Nanobody substitutions at the surface of an ArsR/SmtB family transcription factor

The surface covered by the nanobody combines a hydrophobic patch on two helices with an adjoining acidic loop and a nearby charged helix end. It belongs to an ArsR/SmtB family transcription factor from Micromonosporaceae. All structures and binding effects described here, however plausible, are computed and have not been measured.

Target sequence: MAESDRSATNEPIDTAAAVLQALASPIRLRIVLDVIDQEATAGELAERLGVGYTTLAKHLRHLRVAGLVRRRRSANHVRYVATPSAVLLVRAIFVTTGPDGEHGTQVRGALPRH

Starting nanobody (VHH) sequence: QVQLVESGGGLVQAGGSLRLSCAVSGRIFGASPKGWFRQAPGKEREFVATIAVLFDSTLYADSVKGRFTISRDTAKNMVFLQMNSLKIEDTALYYCAVSLNPSPSGPLPPENYDYWGQGTQVTVSS

A model of the two together, with the target as the first chain:
């Protein structure tokens, strides 16, 4: 009887699903949106989002393991910023499910450039 | 709270240039759309330019396209409007505005912006 494994088959699909699951949270979406075009410490994020630091740190770990935020160290500070992958995914989400749909009849107007 | 402070308005001859600045402070999402609007005497407030930050793209009203440029300085939390080839019809009170909705919409009507500055006057003389 073979002992181990066979963990080799659907690994890319499982990885993709885990990335999507990391974004399936209003708090984690808000974290990513906060750190596009700016950086923030965990404390700043906790304050802005109105959540406890321990809860925020867990969400940041989820996002970081999924490759959706990265850390940048500066002296004694750790700052978070959205990765290019996170920006791409969040763009797709808001094009598809946003209030205006961008291709629909919403008041908010034309689709941004691609 | 979020505060927007415009500066850089003034009197300029037609064909001249001005650069407006907007200092943005307070708790907004980094991806929040930022824009410029204007209101001439006797007219409704109208869209001038916006940065759809999530998409890293800019949109302009047809009347200013090619003459005006919106930009931002992330480190200073500032938004700018460079206005070139100014015309008498550009005379207006210019407002900076921020939307809390990170949606990637095009030109947003004024109703879709949540925070507004007090405005800076631009007067173009012949």
């Amino acid at each position: 009887m073979a002992e181990s494994d066979r963990s080799a088959t659907n690994e890319p699909i499982d990885t993709a699903a885990a990335v999507l699951q990391a974004l399936a949270s209003p708090i984690r979406l808000r974290i990513v949106l906060d750190v596009i075009d700016q950086e923030a410490t965990a404390g700043e994020l906790a304050e802005r989002l109105g959540v406890g630091y321990t809860t925020l740190a867990k969400h940041l770990r989820h996002l970081r393991v999924a490759g959706l935020v990265r850390r940048r160290r500066s002296a004694n500070h750790v700052r978070y910023v959205a990765t290019p992958s996170a920006v791409l995914l969040v763009r797709a989400i808001f094009v598809t499910t946003g209030p205006d749909g961008e291709h629909g009849t919403q008041v908010r107007g034309a689709l941004p450039r691609h | 709270q979020v505060q927007l402070v415009e500066s850089g308005g003034g009197l300029v001859q037609a064909g001249g240039s001005l650069r407006l600045s907007c200092a943005v402070s307070g708790r907004i999402f980094g991806a929040s759309p930022k824009g410029w609007f204007r209101q001439a005497p006797g007219k409704e407030r109208e869209f001038v330019a916006t940065i759809a930050v999530l998409f890293d793209s800019t949109l302009y009203a047809d009347s200013v396209k090619g003459r005006f440029t919106i930009s931002r300085d992330t480190a200073k939390n500032m938004v700018f409007l460079q206005m070139n080839s100014l015309k008498i019809e550009d005379t207006a009170l210019y407002y900076c505005a921020v939307s809390l909705n990170p949606s990637p919409s095009g030109p947003l009507p004024p109703e879709n912006y949540d925070y507004w500055g007090q405005g800076t006057q631009v007067t173009v003389s012949s």

Numbering runs sequentially along each chain and follows no antibody scheme. At the start, the binder's CDR1 lies against target R30, L33, D34, I36, E47 and R48. CDR2 covers target D37, V90, R91, F94 and V95, while CDR3 reaches L33, F94 and D100. Binder framework residues R72 and T74 form a salt bridge and a hydrogen bond, respectively, with target D37. Substitutions are always in the binder, and each design is built from and compared with the baseline, the best design up to that point.

The first design is S57E+N101S+P109T+N112Y. Binder N101 in CDR3 grazes target P99, and the other replaced residues make no steady contact. The predicted interaction suffers greatly, and the starting sequence remains the baseline. No reliable pose emerges, a loss that the original contacts do not explain.

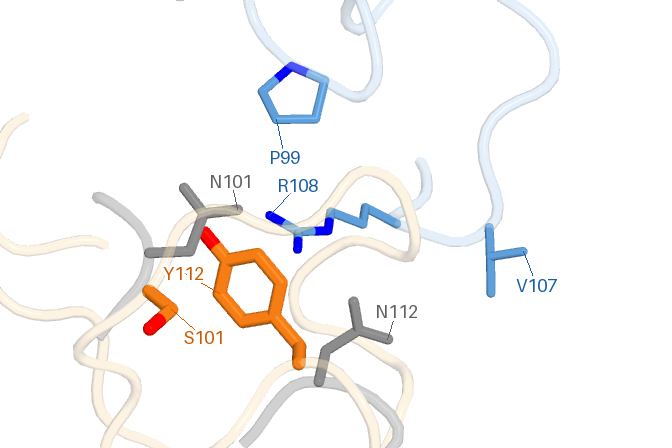
N101S and N112Y, laid onto the earlier pose near target P99, V107 and R108, with old side chains gray, new ones orange and target residues blue. The close-ups each come from a single predicted structure, whose polar contacts are dashed; the discussion ignores those that don't recur across predictions.

In R27L+G30S+S103N+P109R, binder R27 in CDR1 starts against target E47 and R48, and G30 forms backbone hydrogen bonds with L33 and D34. In CDR3, S103 brushes target F94, P99 and D100, and P109 has no stable partner. The predicted affinity exceeds that of the baseline, and this design replaces it. In a shifted pose, binder S30 hydrogen-bonds to the backbone of target L33 and D34 and meets Q38, while N103 rests on F94 and bonds to its backbone. Binder L27 keeps only the R48 contact, and A31 loses target I36. The side-chain bonds to exposed backbone plausibly account for the gain, although no substitution is isolated.

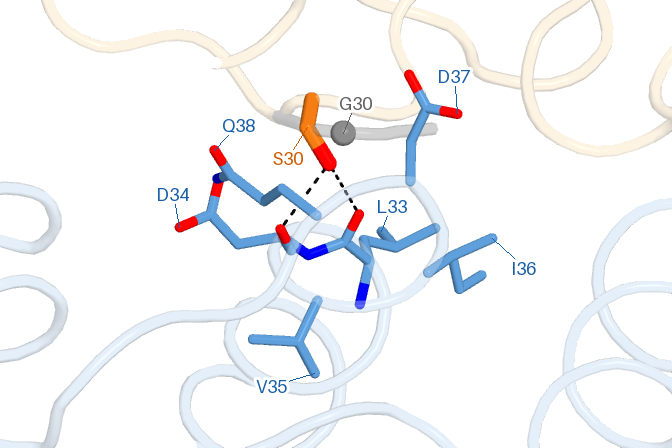
G30S beside target L33, D34, D37 and Q38.

L54E+P102Y+P104Y+S105W alters CDR2 and CDR3. Binder L54 sits against target V90, R91 and F94, and P102 against L33 and F94, while P104 and S105 lie at P99. Under this variant, binding is predicted to be strongly disfavoured, and the baseline stands. The complex cannot be modelled with confidence. A carboxylate is costly to bury in a hydrophobic patch, and replacing prolines with large aromatics may also distort CDR3.

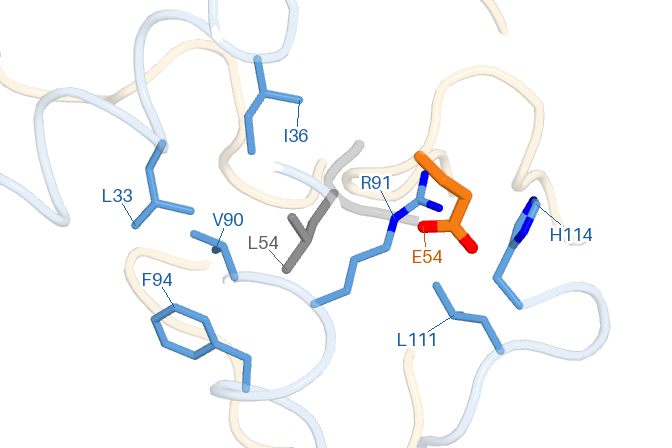
L54E, laid onto the earlier pose among target L33, I36, V90, R91 and F94.

A52L+S57K+L108Y changes two CDR2 residues and one CDR3 residue, none in steady contact with the target. The variant is predicted to be affinity-enhancing and becomes the baseline. The pose shifts, but the new side chains also lack steady contacts, so any benefit is presumably indirect, perhaps through loop shape.

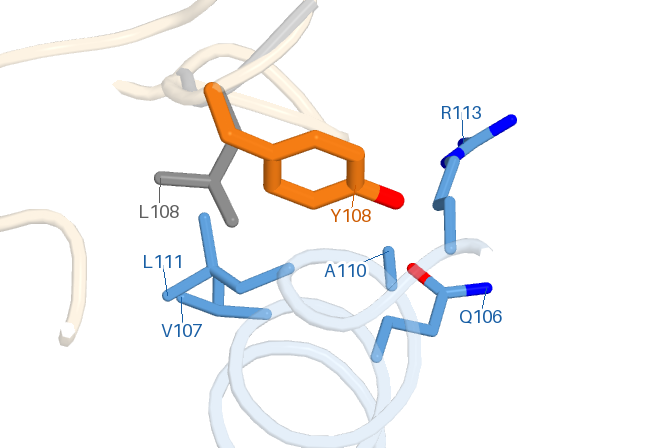
L108Y near target Q106, V107 and L111, with the old binder laid onto the new pose.

S30G+N103S+Y108R replaces binder S30, which bonds to the backbone of target L33 and D34, N103, which bonds to that of F94, and the non-contacting Y108. Given these substitutions, the variant is expected to fall short of the baseline, which is kept. Binder G30 retains only backbone-to-backbone bonds, and S103 touches target F94 without a hydrogen bond. Binder A31 regains target I36, but this apparently does not offset the lost side-chain bonds.

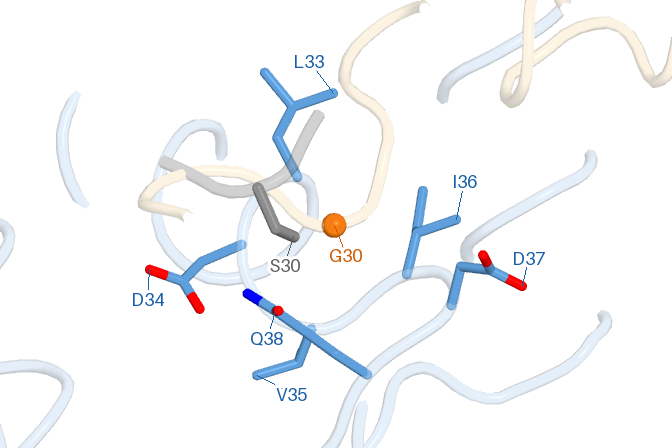
S30G beside target L33, D34 and Q38.

S30L+L52W+F55L again changes binder S30, together with the non-contacting L52 and with F55, which lies across target R91 and V95. The modelled interaction suffers severely, and the design is set aside. No dependable pose is found. Leucine cannot supply the side-chain hydrogen bonds of position 30 and offers less flat surface at 55, while tryptophan may crowd CDR2.

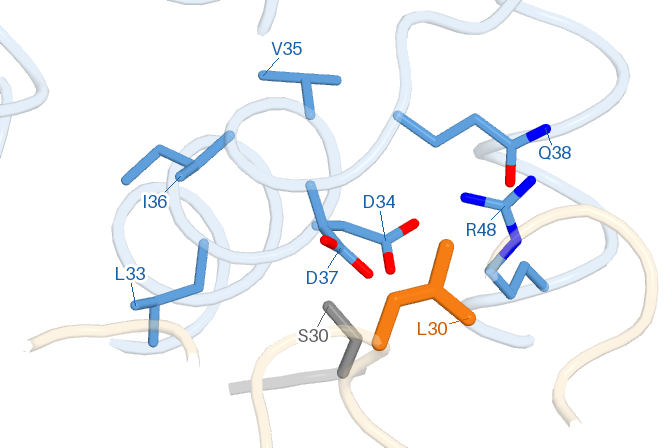
S30L among target L33, D34, Q38 and R48.

A31S+N103S+Y108R combines the earlier pair of CDR3 substitutions with a change at binder A31, which touches target L33 and bonds to its backbone. The computed affinity trails that of the baseline, which is unchanged. Binder S31 trades its packing against target L33 for an added hydrogen bond, S103 again loses the bond to F94, and R108 only skims E102 and H103. Both designs containing N103S+Y108R fall behind, which implicates that pair without separating its members.

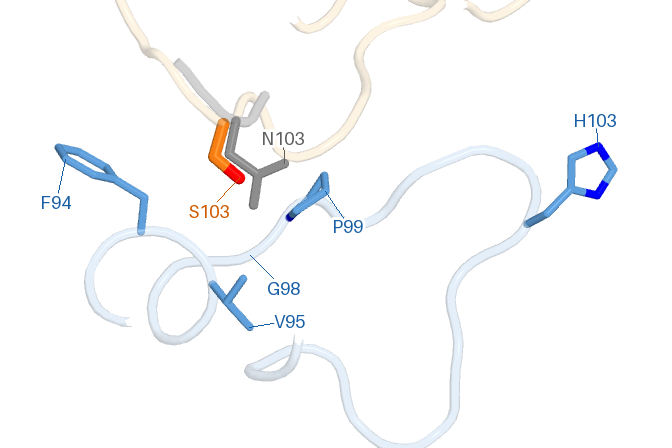
N103S near target F94, V95, G98 and P99.

In L27Q+F29M+N103L+S105K, the replaced binder residues contact target R48 (from L27), R30, L33 and D34 (from F29), F94 (from N103) and P99 (from S105). Binding is predicted to be disfavoured, so the baseline holds. Binder Q27 and K105 keep their partners, but M29 reaches only target L33, and L103 touches F94 and V95 without the backbone bond. As the pose shifts, target D37 gains a bond from binder S30 but loses its contact with V53 and its bond from T74. The missing aromatic ring and amide are plausible causes.

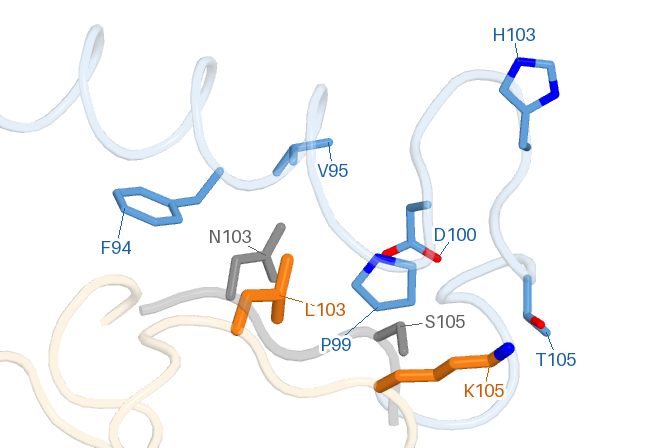
N103L and S105K near target F94, V95, P99 and D100.

S30D+L52R+S105Y changes binder S30 beside target L33, D34 and Q38, the non-contacting L52, and S105 next to target P99. The variant is predicted to be strongly affinity-lowering and is not retained. Its placement on the target is uncertain. Aspartate at 30 would face backbone carbonyls and the acidic target D34 and D37, so repulsion is a reasonable inference, though the other substitutions may contribute.

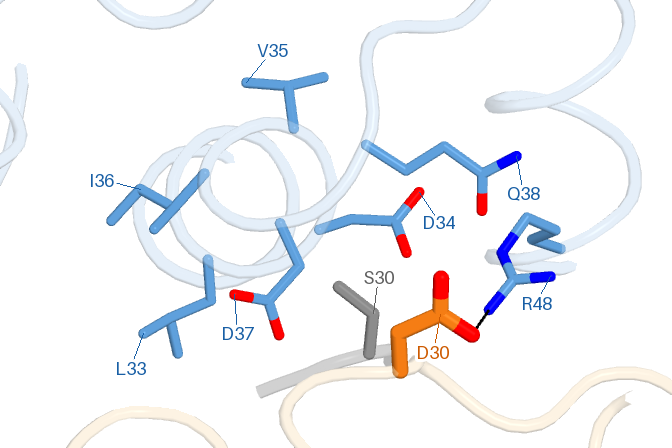
S30D near target D34, D37, Q38 and R48.

F29S+A31G+F55L shortens binder F29, which spans target R30, L33 and D34, A31, which touches L33, and F55, which covers R91 and V95. The variant is expected to fall far short of the baseline and is dropped. No convincing complex is obtained, probably because nonpolar surface is removed from both CDR1 and CDR2.

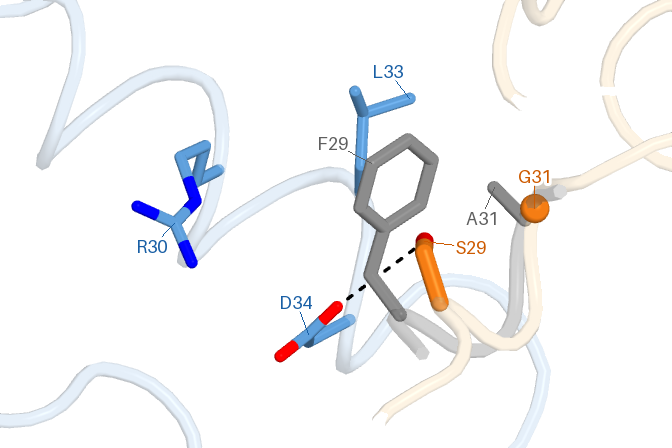
F29S and A31G beside target R30, L33 and D34.

L27R+A31L+P102F+Y108I replaces binder L27 at target R48, A31 at L33, P102 at L33 and F94, and the non-contacting Y108. The predicted interaction suffers heavily, leaving the baseline in place. The nanobody adopts a different pose, in which L31 meets target I36 and R91 and loses the backbone bond to L33. Binder F102 keeps only target L33, and R27 has no steady partner. The larger side chains at 31 and 102 probably do not fit around target L33 in the former arrangement.

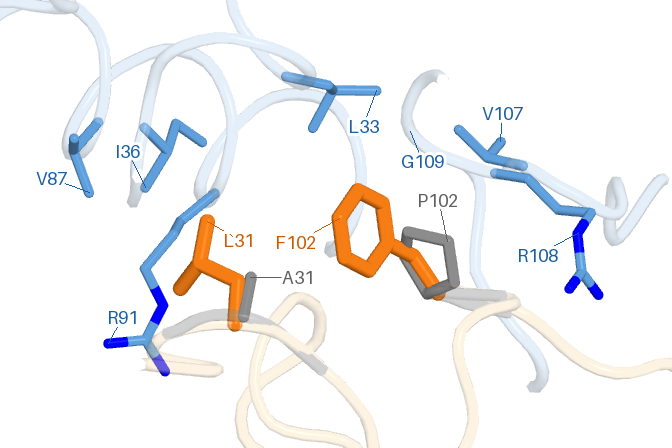
P102F and A31L near target L33, I36 and R91, with the old binder laid onto the new pose.

S30R+V53I+S105Y changes binder S30, bonded to the backbone of target L33 and D34, V53, which touches D37, and S105, which touches P99. The predicted affinity far exceeds that of the baseline, and the design takes its place. Binder R30 forms a salt bridge with target D34 and hydrogen bonds to the backbone of D34, Q38 and E39, although it also approaches the like-charged R48. Binder I53 and Y105 keep the existing partners. In the shifted pose, binder L27 loosens from target R48 while I28 forms a backbone bond to it, L54 gains L33, and A75 gains Q38. Arginine is the likeliest contributor, since its long, positive side chain suits an acidic loop with exposed carbonyls, but it is not tested alone.

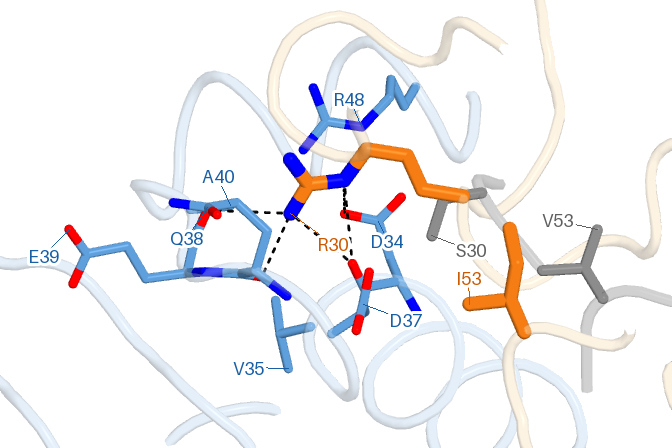
S30R and V53I near target D34, D37, Q38, E39 and R48.

L27R+R30G+N103S restores the starting residues at binder L27, now only lightly touching target E47 to G50, at R30, with its salt bridge to D34, and at N103, bonded to F94. Binding is predicted to be strongly disfavoured, and the baseline is retained. Binder R27 bonds to the backbone of target E47 and R48, but G30 keeps only main-chain bonds to L33 and D34, and S103 merely brushes F94 and G98. The contacts from binder I28 and A75 also disappear. This is consistent with positions 30 and 103 mattering more than 27.

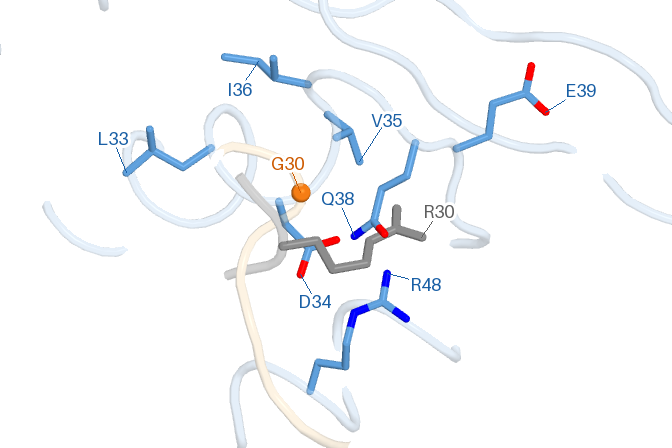
R30G beside target L33, D34, Q38, E39 and R48.

L54D+D56P+L100G replaces binder L54, nestled among target L33, I36, V90, R91 and F94, along with D56, which grazes R91, and the non-contacting L100. The variant is predicted to be sharply affinity-lowering and is discarded. No trustworthy pose results. As with glutamate, an acid at 54 probably suits the hydrophobic patch poorly, and proline and glycine may disturb the loops.

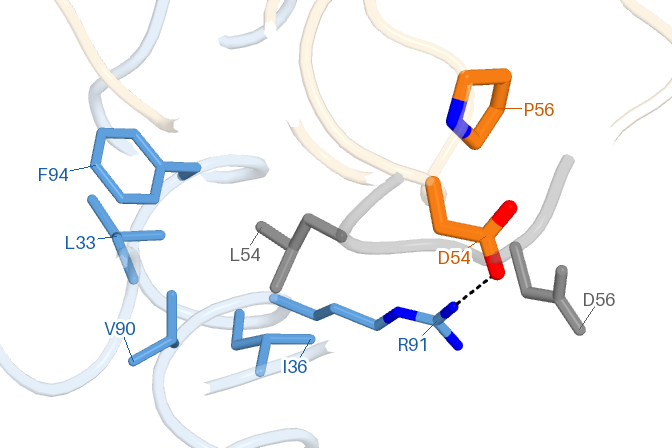
L54D and D56P near target L33, I36, V90, R91 and F94.

G26E+R30H+L100I changes binder G26, at the edge of target R48, R30, which engages D34, Q38 and E39, and the non-contacting L100. The variant is expected to bind much less well than the baseline, which stays. Its binding mode is unresolved. Histidine is shorter than arginine and mostly neutral, so it is unlikely to preserve the salt bridge or reach as far along the loop.

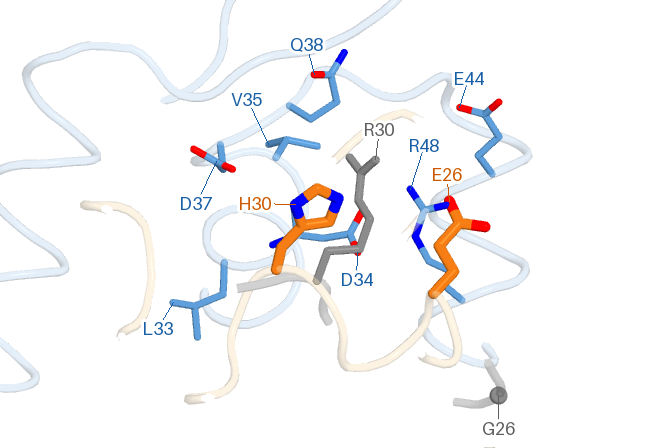
R30H and G26E, laid onto the earlier pose near target D34, D37, Q38 and R48.

F55T+D56I+Y115S alters binder F55 over target R91 and V95, D56 at the margin of R91, and Y115, which has no steady contact. The computed interaction suffers greatly, and the baseline is unchanged. No pose is assigned with confidence. Threonine probably cannot cover the surface that the phenyl ring does, in keeping with the designs containing F55L.

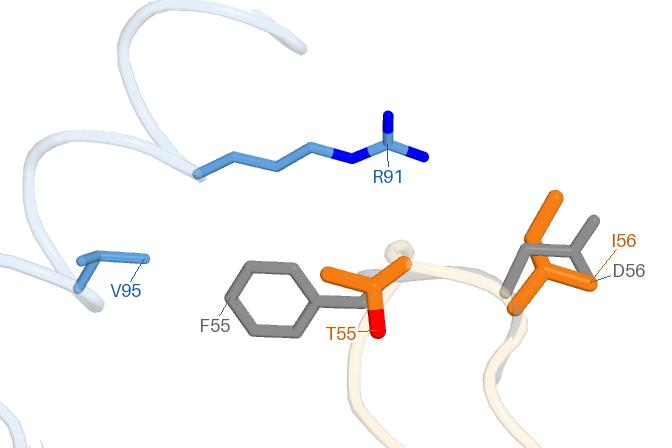
F55T and D56I, laid onto the earlier pose beside target R91 and V95.

L100P+N101S+N103S is confined to CDR3, where binder L100 has no steady partner, N101 brushes target F94, and N103 bonds to the F94 backbone. The predicted affinity trails far behind that of the baseline, and the design is not kept. Binder S103 makes only glancing contacts, and CDR1 loosens too, with I28 losing its bond to target R48, R30 its packing against D34, and A31 its bond to L33. A reshaped CDR3 may therefore unsettle the whole interface.

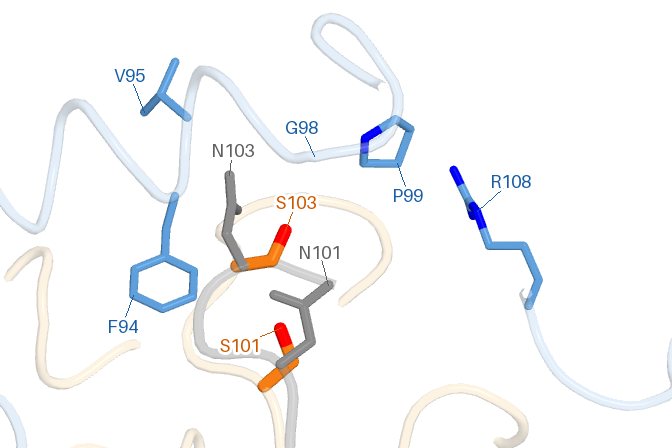
N103S and N101S near target F94, V95, G98 and P99.

L54M+F55I+D56N replaces binder L54 and F55, which together cover the target patch around V90, R91, F94 and V95, and the peripheral D56. Binding is predicted to be strongly disfavoured, and the baseline stands. No secure pose is found even though positions 54 and 55 remain hydrophobic, suggesting that shape matters as well.

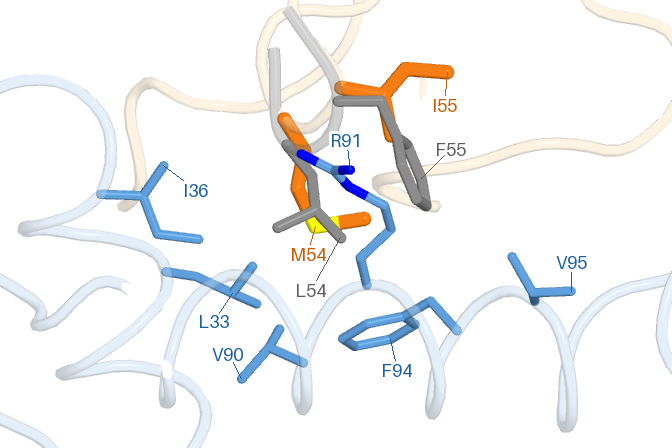
L54M and F55I among target L33, I36, V90, R91, F94 and V95.

The best design overall is the baseline established by S30R+V53I+S105Y. Relative to the start it carries R27L+G30R+A52L+V53I+S57K+S103N+S105Y+L108Y+P109R, and it is predicted to bind far better, with a confidently modelled interface.

Final sequence: QVQLVESGGGLVQAGGSLRLSCAVSGLIFRASPKGWFRQAPGKEREFVATILILFDKTLYADSVKGRFTISRDTAKNMVFLQMNSLKIEDTALYYCAVSLNPNPYGPYRPENYDYWGQGTQVTVSS

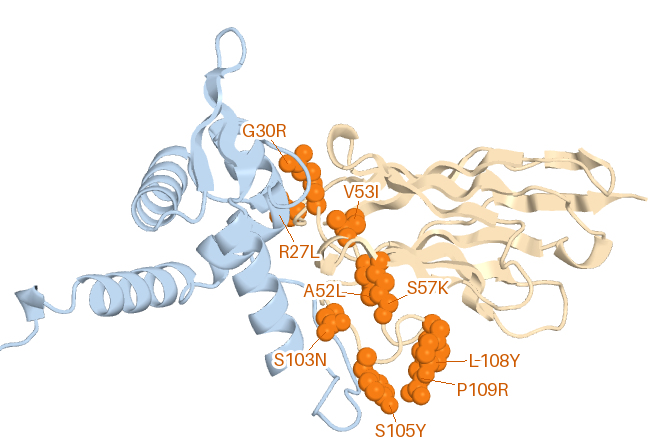
The final complex, with the target pale blue, the binder pale orange and the side chains that differ from the start as orange spheres.

The predictions favor a binder that pairs hydrogen bonding to the target's backbone with a close fit on its hydrophobic patch. Binder position 30 does best with arginine, a long, positive hydrogen-bond donor for target D34, Q38 and E39, and position 103 with asparagine, which reaches the F94 backbone. Binder L54 and F55 supply aliphatic and aromatic cover for target V90, R91, F94 and V95, while the aromatic F29 and the compact A31 and P102 surround target L33. Binder I53, R72 and T74 hold target D37 through packing, a salt bridge and a hydrogen bond.

The predictions disfavor designs with acids at binder 30 or 54, leucine or histidine at 30, non-aromatic residues at 29 or 55, bulky ones at 31 or 102, or loss of the amide at 103. Because every design combines several substitutions, these preferences for individual positions remain inferences.